# Side-chain replacements in a minibinder for a Panagrolaimus DUF4440 protein

The starting design is an 88-residue helical minibinder that lays its first and third helices across the strands of a DUF4440 domain-containing protein from Panagrolaimus.

Target sequence, possibly one domain of the full protein: MKYFVAKDAKGLTSLYHPDAVLIHQGKWCVYGTDEILKKNEEIVNMTWDFDLEEVSTEGTGDGKFVIHKSNFTGKSDPNKKGWFAQIYMKGDDGKFLIVHDIFNM

Starting design: SDEEFEELLEELLEALKELLKIYRDGDEEEVEDAIDAIDEIEDIIDDYIEFYEEENEDFKVEVLEILKEGFETLREELEEELEEFESQ

Folding the sequences together gives this model.
């Protein structure tokens, strides 16, 4: 949420692995941080007045991946709702980056 | 095992990335082959989902469903690209 409030597409994109995939379910897919930055610039410049509800955050057994799922609902329009699911992968430095991100609204 | 699931997840993530490269740069034949590959991958995912459902591995099922939705979206994009090739 802090990146959406700040309109900080570069900050948001920094969470992504260089080979990450970003998917708008049923609409489009992009690969790589250059294309993801373009999409994130569009996304952060939307009017975002949403409540987030974490559905789950769970790691795989050896801890290599973490899967985060959330729902979002418009504060002023409850018919504006959606979800996202992110797969994080642990790098050699122990930090997690998003390798797969899919959302729908 | 959890190690086997992590290997499966890595393989699926790599496959999705490689298919996206075909979407971006592929010719008509490569796009057709990519659509066929997605159909095969989704059948494999469905088999793993059925297996994990029988084992009550709800989390692994949820992760595989996430990936399947990504492959479906890419398949739709590839089908649109194929239509563009055929209209020329």
């Amino acid at each position: 949420m802090k990146y959406f409030v700040a309109k900080d597409a570069k900050g948001l994109t920094s969470l992504y692995h260089p080979d990450a995939v970003l998917i708008h379910q049923g609409k489009w897919c992009v690969y790589g941080t250059d294309e993801i930055l373009k999409k994130n610039e569009e996304i952060v410049n939307m009017t975002w007045d949403f409540d987030l509800e974490e559905v789950s955050t769970e790691g795989t057994g050896d801890g290599k991946f973490v899967i985060h799922k959330s729902n979002f609902t418009g504060k002023s329009d409850p018919n504006k709702k959606g979800w996202f699911a992110q797969i994080y992968m642990k790098g050699d430095d122990g930090k997690f980056l998003i390798v797969h991100d899919i959302f729908n609204m | 095992s959890d190690e086997e699931f992590e290997e499966l997840l890595e393989e699926l993530l790599e496959a999705l990335k490689e298919l996206l490269k075909i979407y971006r740069d592929g010719d008509e034949e490569e796009v057709e082959d990519a659509i066929d590959a997605i159909d095969e991958i989704e059948d494999i995912i469905d088999d793993y989902i059925e297996f994990y459902e029988e084992e009550n591995e709800d989390f692994k099922v949820e992760v595989l469903e996430i990936l399947k939705e990504g492959f479906e979206t890419l398949r739709e994009e590839l089908e649109e690209e194929l239509e563009e090739f055929e209209s020329q």

Binder helix 1 runs from the target loop at T60 to K64, past target F65, to target Y31. Helix 3 runs from target E58, over target I67 and I87, to target W28. All structures and outcomes here are computed predictions, and none has been checked by experiment.

Each design is made from the parent, the best design so far, and compared with it. Replacements are always in the binder and carry forward only when the design scores above its parent.

## The target strands around I23 and Y31

K21M scores about level with the parent. On helix 1, lysine and methionine both rest against target Y31. This suggests that the contact uses the hydrocarbon part of the side chain and has little need of a charge.

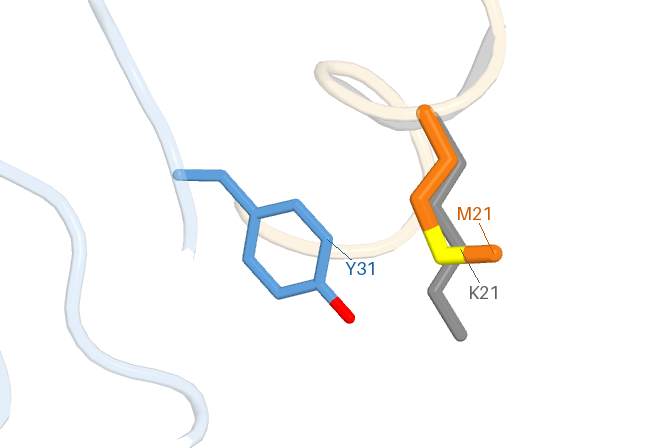
K21M beside target Y31, with the old side chain in gray, the new one in orange and the target in blue. Each close-up shows one of several predicted models, with close polar atoms joined by dashes; the text goes by what most predictions agree on, which may be fewer bonds.

G70P scores below the parent. The glycine, in helix 3, only grazes target I23, C29, H100 and I102. Proline settles against target I23 and H100, and other contacts appear, but binder T73 loses target I23 and Q25. Proline adds bulk and lacks a backbone hydrogen-bond donor, so it may disturb how the helix sits.

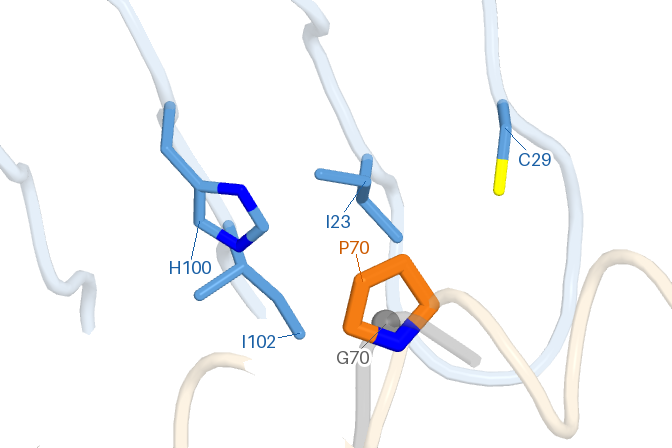
G70P with target I23, C29, H100 and I102.

With G70L, the design scores far below the parent. No reliable bound arrangement emerges, so there are no new contacts to read. Together with proline, leucine suggests that helix 3 passes too close to the target here to accept a larger residue.

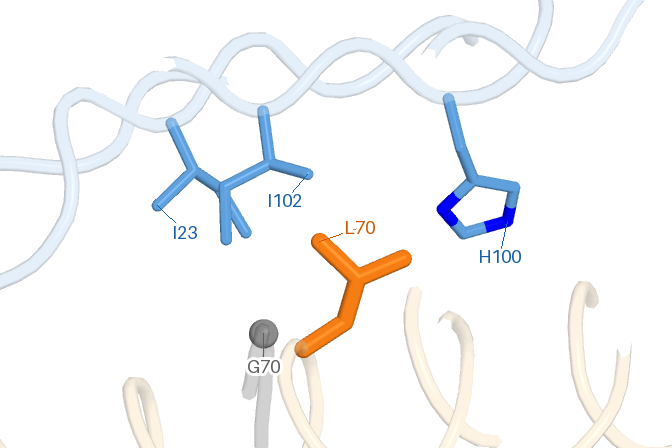
G70L with target I23, H100 and I102.

K17N scores about the same as the parent. Helix 1 gives up a salt bridge to target D19, while asparagine hydrogen-bonds to that residue's backbone and touches target Y31. Either the salt bridge contributes little or the new contacts make up for it.

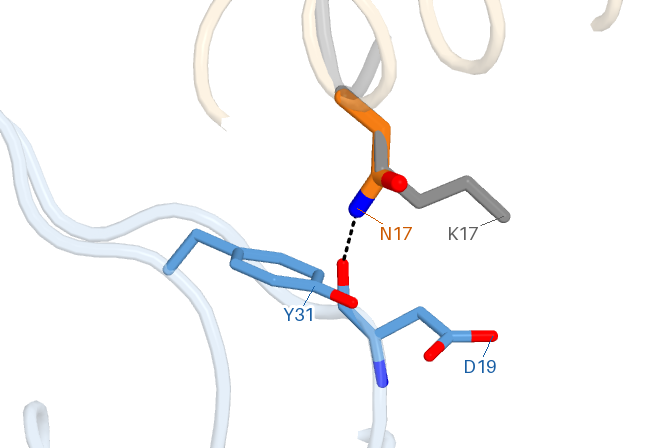
K17N near target D19 and Y31.

## The target surface around T60 and F65

The combination of Y23M, F59N and E77W scores below the parent. On helix 3, binder F59 covers target E58, G59, T60 and I67, whereas asparagine reaches only E58, with a hydrogen bond. Binder W77 keeps the contact with target W28 and adds C29, and binder position 23 still just brushes that cysteine. Losing the broad phenyl surface is a plausible cost, but no replacement is isolated.

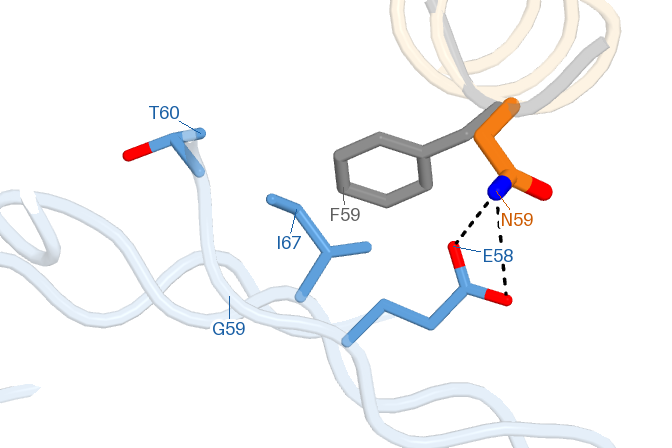
F59N with target E58, G59, T60 and I67.

E6A, L16A and E62R together score below the parent. Early in helix 1, binder E6 hydrogen-bonds to target T60 and the backbone of target D62 and K64; alanine retains only a contact with target F65. Binder A16 loses leucine's faint touch on target V21, I23 and H100. On helix 3, the charge reversal moves a salt bridge from target K69 to target E58. Any of these changes could contribute.

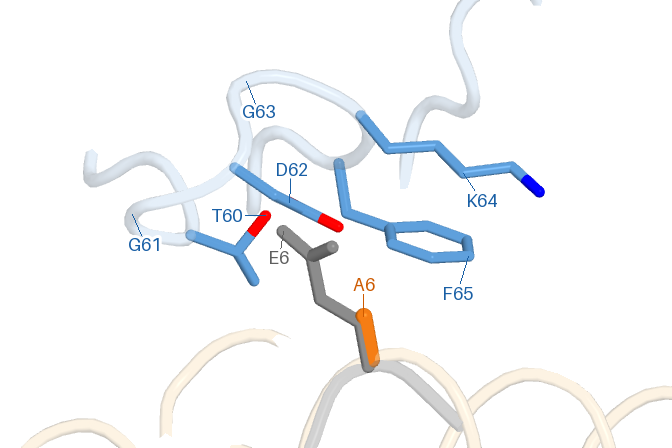
E6A beside the target stretch from T60 to F65.

L9F scores below the parent. The helix 1 leucine touches target F65, and phenylalanine extends to target I87, M89 and V99 as well. However, the start of the helix changes partners: binder D2 moves from target G61 toward the like-charged D62, binder F5 trades target T60 for F65, and binder E6 loses its hydrogen bond to target T60. The larger ring seems to gain its contacts at the expense of its neighbours' fit.

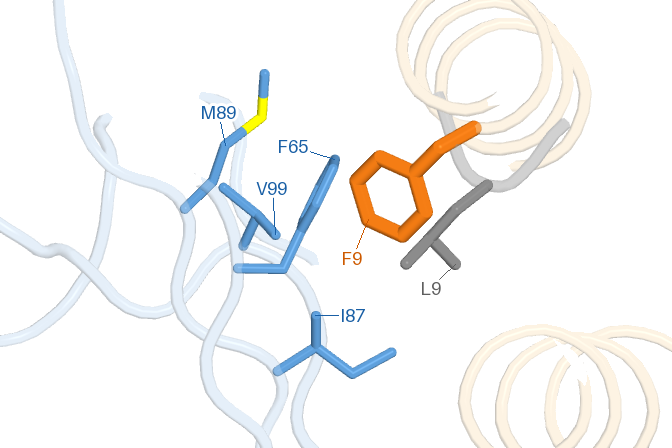
L9F with target F65, I87, M89 and V99.

A design carrying K21E, F59A and V63I scores below the parent. Binder E21 adds a hydrogen bond to target Y31, and binder I63, on helix 3, reaches target I87 as well as I67. Binder A59, however, loses target G59 and I67, and the start of helix 1 rearranges as it does with L9F. The missing ring or the added bulk could be responsible, but the effects cannot be separated.

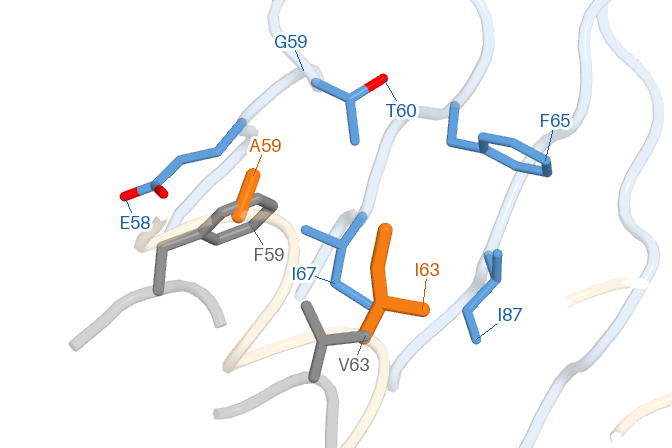
F59A and V63I with target E58, G59, T60, F65, I67 and I87.

With E6N, F59Y and E62Q, the design scores below the parent. Binder N6 hydrogen-bonds to target D62 but no longer to T60 or K64. Binder Y59, though still aromatic, loses target G59 and I67, and the neutral binder Q62 cannot form the salt bridge to target K69. The cost may be spread over both helices.

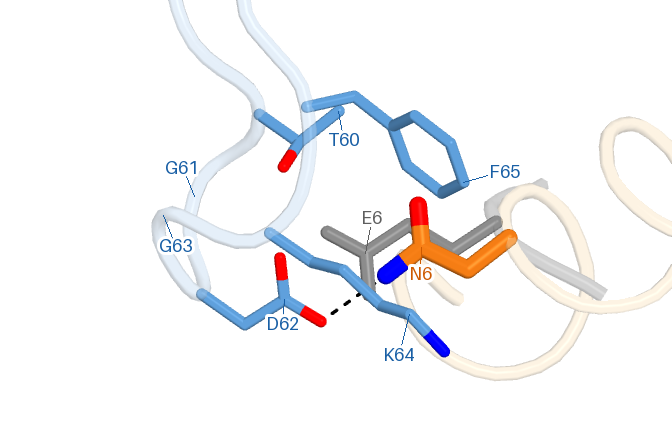
E6N with target residues T60 through F65.

E10Y scores about even with the parent. The helix 1 glutamate lies against target F65 and forms a salt bridge with target K64, while tyrosine meets target M89 instead. A nonpolar contact appears to be a fair exchange for the charge pair.

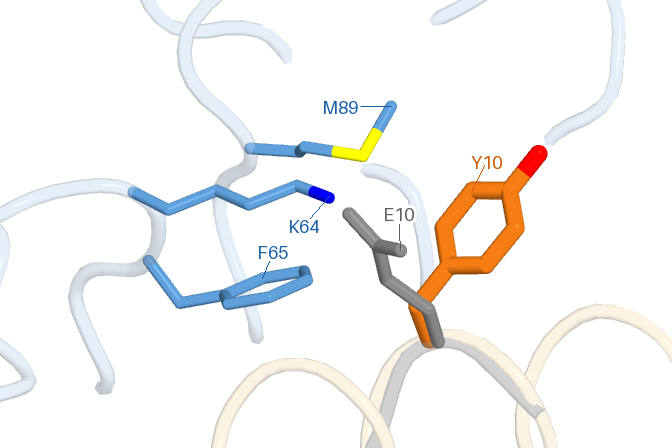
E10Y with target K64, F65 and M89.

L13K, Y23F and V63L together score far below the parent. Binder L13, midway along helix 1, sits against target F65, V99 and H100; lysine keeps V99 and otherwise finds only target M89. Binder F23 remains marginal at target C29, and binder L63 adds target I87. Placing a charge on a largely hydrophobic patch is a likely penalty, although crowding from V63L cannot be excluded.

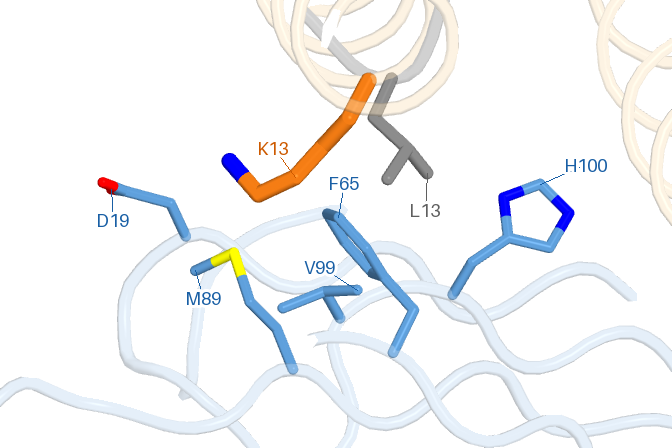
L13K among target D19, F65, M89, V99 and H100.

## The two ends of the interface, at target Y31 and T60

K17L scores above the parent, and this design becomes the new parent. Leucine gives up the salt bridge but stays against target D19 and also meets target Y31, while binder L20 gains target V30. Asparagine reaches Y31 too without an improvement, so the benefit probably comes from setting a nonpolar side chain beside the aromatic ring.

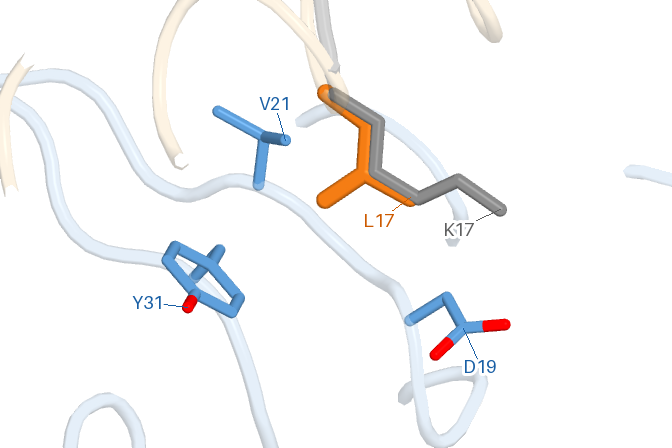
K17L with target D19, V21 and Y31.

The set L20V, E69M and E72Q scores about level with the new parent. On helix 1, valine keeps leucine's contacts with target V21, C29, V30 and Y31. On helix 3, E69M exchanges a hydrogen bond to target Q25 for contact with target W83, and binder position 72 has no lasting contact before or after. The smaller valine appears sufficient for its patch.

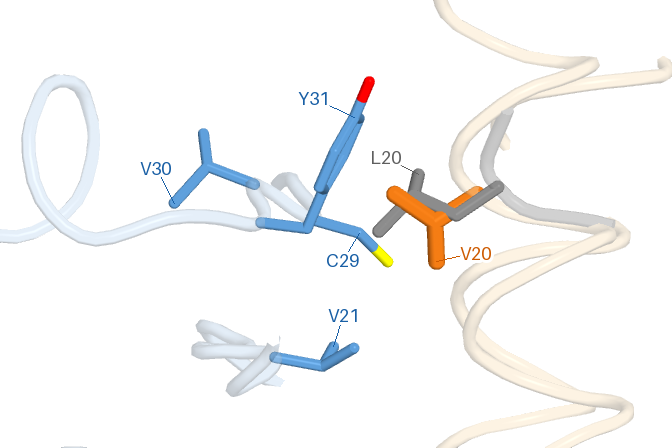
L20V with target V21, C29, V30 and Y31.

E6V scores about the same as the parent. Valine still touches target T60, D62 and F65 but loses glutamate's hydrogen bonds to the loop. It also removes a negative charge near target D62, which may offset the loss. Those bonds therefore look dispensable here, and the earlier declines cannot simply be assigned to E6A or E6N.

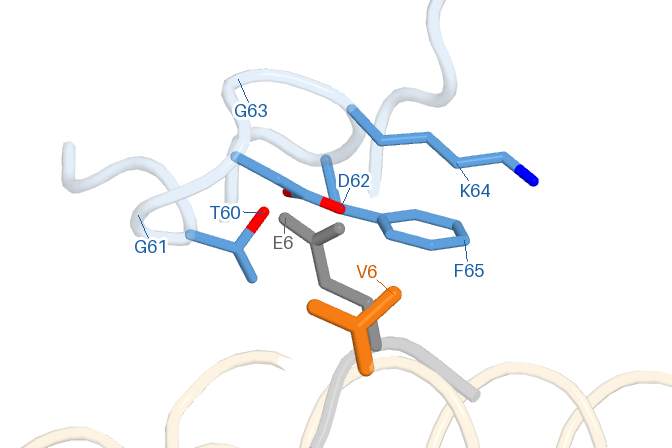
E6V beside target residues T60 through F65.

With L20M, E42I and E86R, the design scores on a par with the parent. Methionine keeps target V21, C29 and Y31 but loses V30, and binder R24 gains a hydrogen bond to target Y31. Binder positions 42, in helix 2, and 86, in helix 3, do not engage the target either way. Binder position 20 seems to tolerate several hydrophobic shapes.

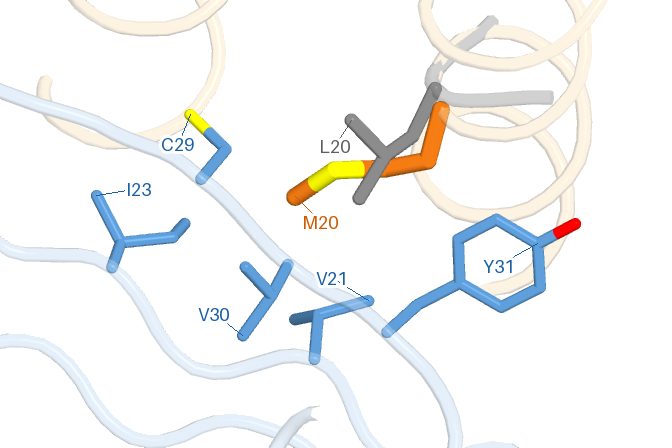
L20M with target V21, I23, C29, V30 and Y31.

L20V, L74I and E77V together score above the parent, and all three carry forward. Binder V20 keeps the same target partners, binder I74 only skims target C29 as leucine does, and binder V77 has just a light touch on target K27, W28 and C29, where glutamate rests on W28. These local contacts do not explain the gain.

Elsewhere, binder L13 gains target I87 and binder L16 settles onto target V21 and H100, while binder T73 loses target C29. Helix 1 may therefore sit more snugly. No single replacement can be credited, particularly as L20V brings no gain in its earlier combination.

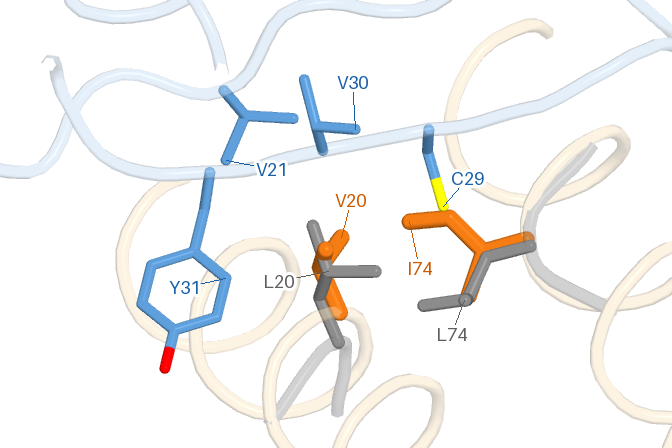
L20V and L74I with target V21, C29, V30 and Y31.

F59R scores about even with this parent. Arginine gives up the ring's contacts with target G59, T60 and I67 but lies along target E58 and forms a salt bridge with it. That pairing, unavailable to asparagine, alanine or tyrosine, may compensate for the lost surface.

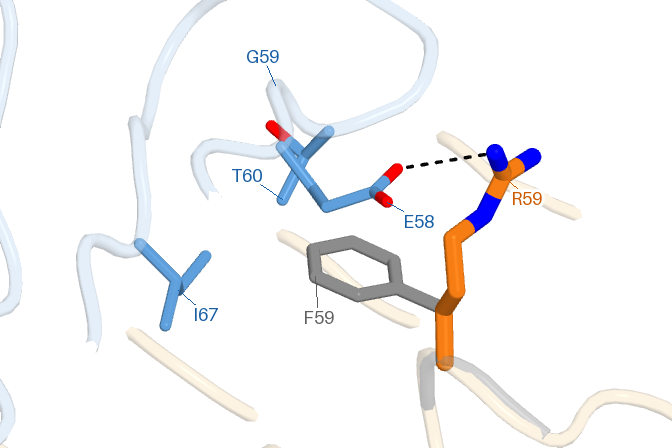
F59R with target E58, G59, T60 and I67.

A design with D2Y, E6L and L9I, all early in helix 1, scores below the parent. Binder Y2 adds target T60 and a hydrogen bond to the backbone of target G61. Binder L6 loses the loop hydrogen bonds, and binder I9 stays on target F65. Nearby, binder F5 loses target T60 and binder L13 loses target I87. Since E6V sheds the same hydrogen bonds without a decline, disturbed packing is a plausible cause, though its source is unresolved.

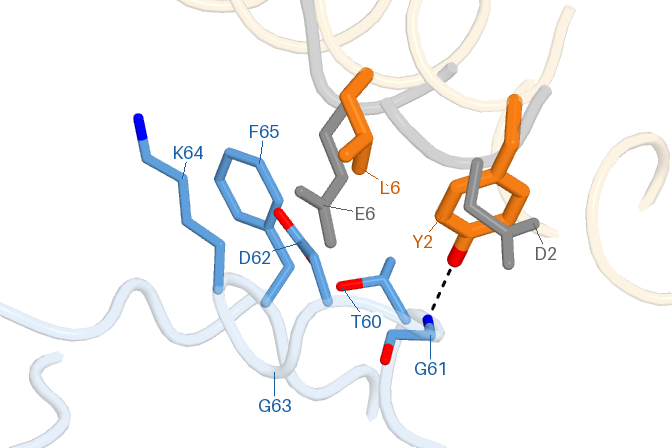
E6L and D2Y beside the target stretch from T60 to F65.

## The whole interface

The best design carries K17L, L20V, L74I and E77V. It scores above the starting design, and its interface is predicted with confidence.

Final sequence: SDEEFEELLEELLEALLELVKIYRDGDEEEVEDAIDAIDEIEDIIDDYIEFYEEENEDFKVEVLEILKEGFETIREVLEEELEEFESQ

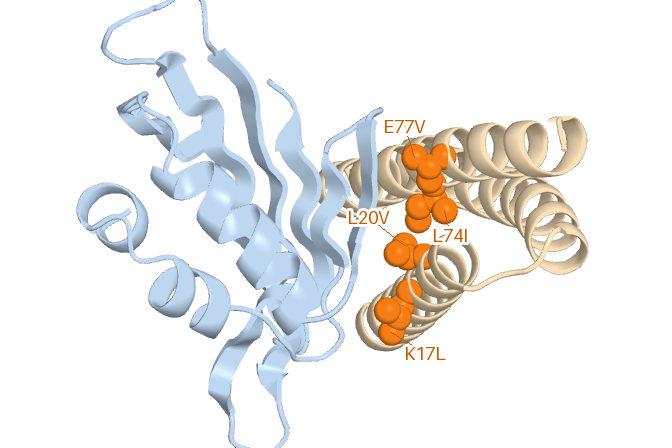
The final complex, with the target in pale blue, the binder in pale orange and the side chains that differ from the start as orange spheres.

The predictions favor a binder that lays aliphatic side chains across the target's strands. On helix 1, L9 and L13 cover the patch around target F65, L16 meets target V21 and H100, and L17 and V20 lie against target V21 and Y31. Leucine at binder position 17 is the only improvement isolated by a single replacement, while position 20 accepts valine, leucine or methionine. Binder V20, I74 and V77 are favored as a set.

On helix 3, the favored design keeps the nonpolar V63, I66 and L67 over target I67, A85 and I87, and glycine at binder position 70. Binder position 59 does equally well with phenylalanine or with an arginine paired to target E58. Polar links remain from binder E62 to target K69, binder E69 to target Q25 and binder T73 to target G26, though none is examined alone. Binder positions 6, 10 and 21 can each lose their charge with little predicted effect.

The predictions argue against proline or bulk at binder position 70 and phenylalanine at position 9. Less certainly, because the evidence comes from combined replacements, they also disfavor lysine at binder position 13, larger side chains at 63, loss of the glutamate at 62, and trading the phenylalanine at 59 for asparagine, alanine or tyrosine.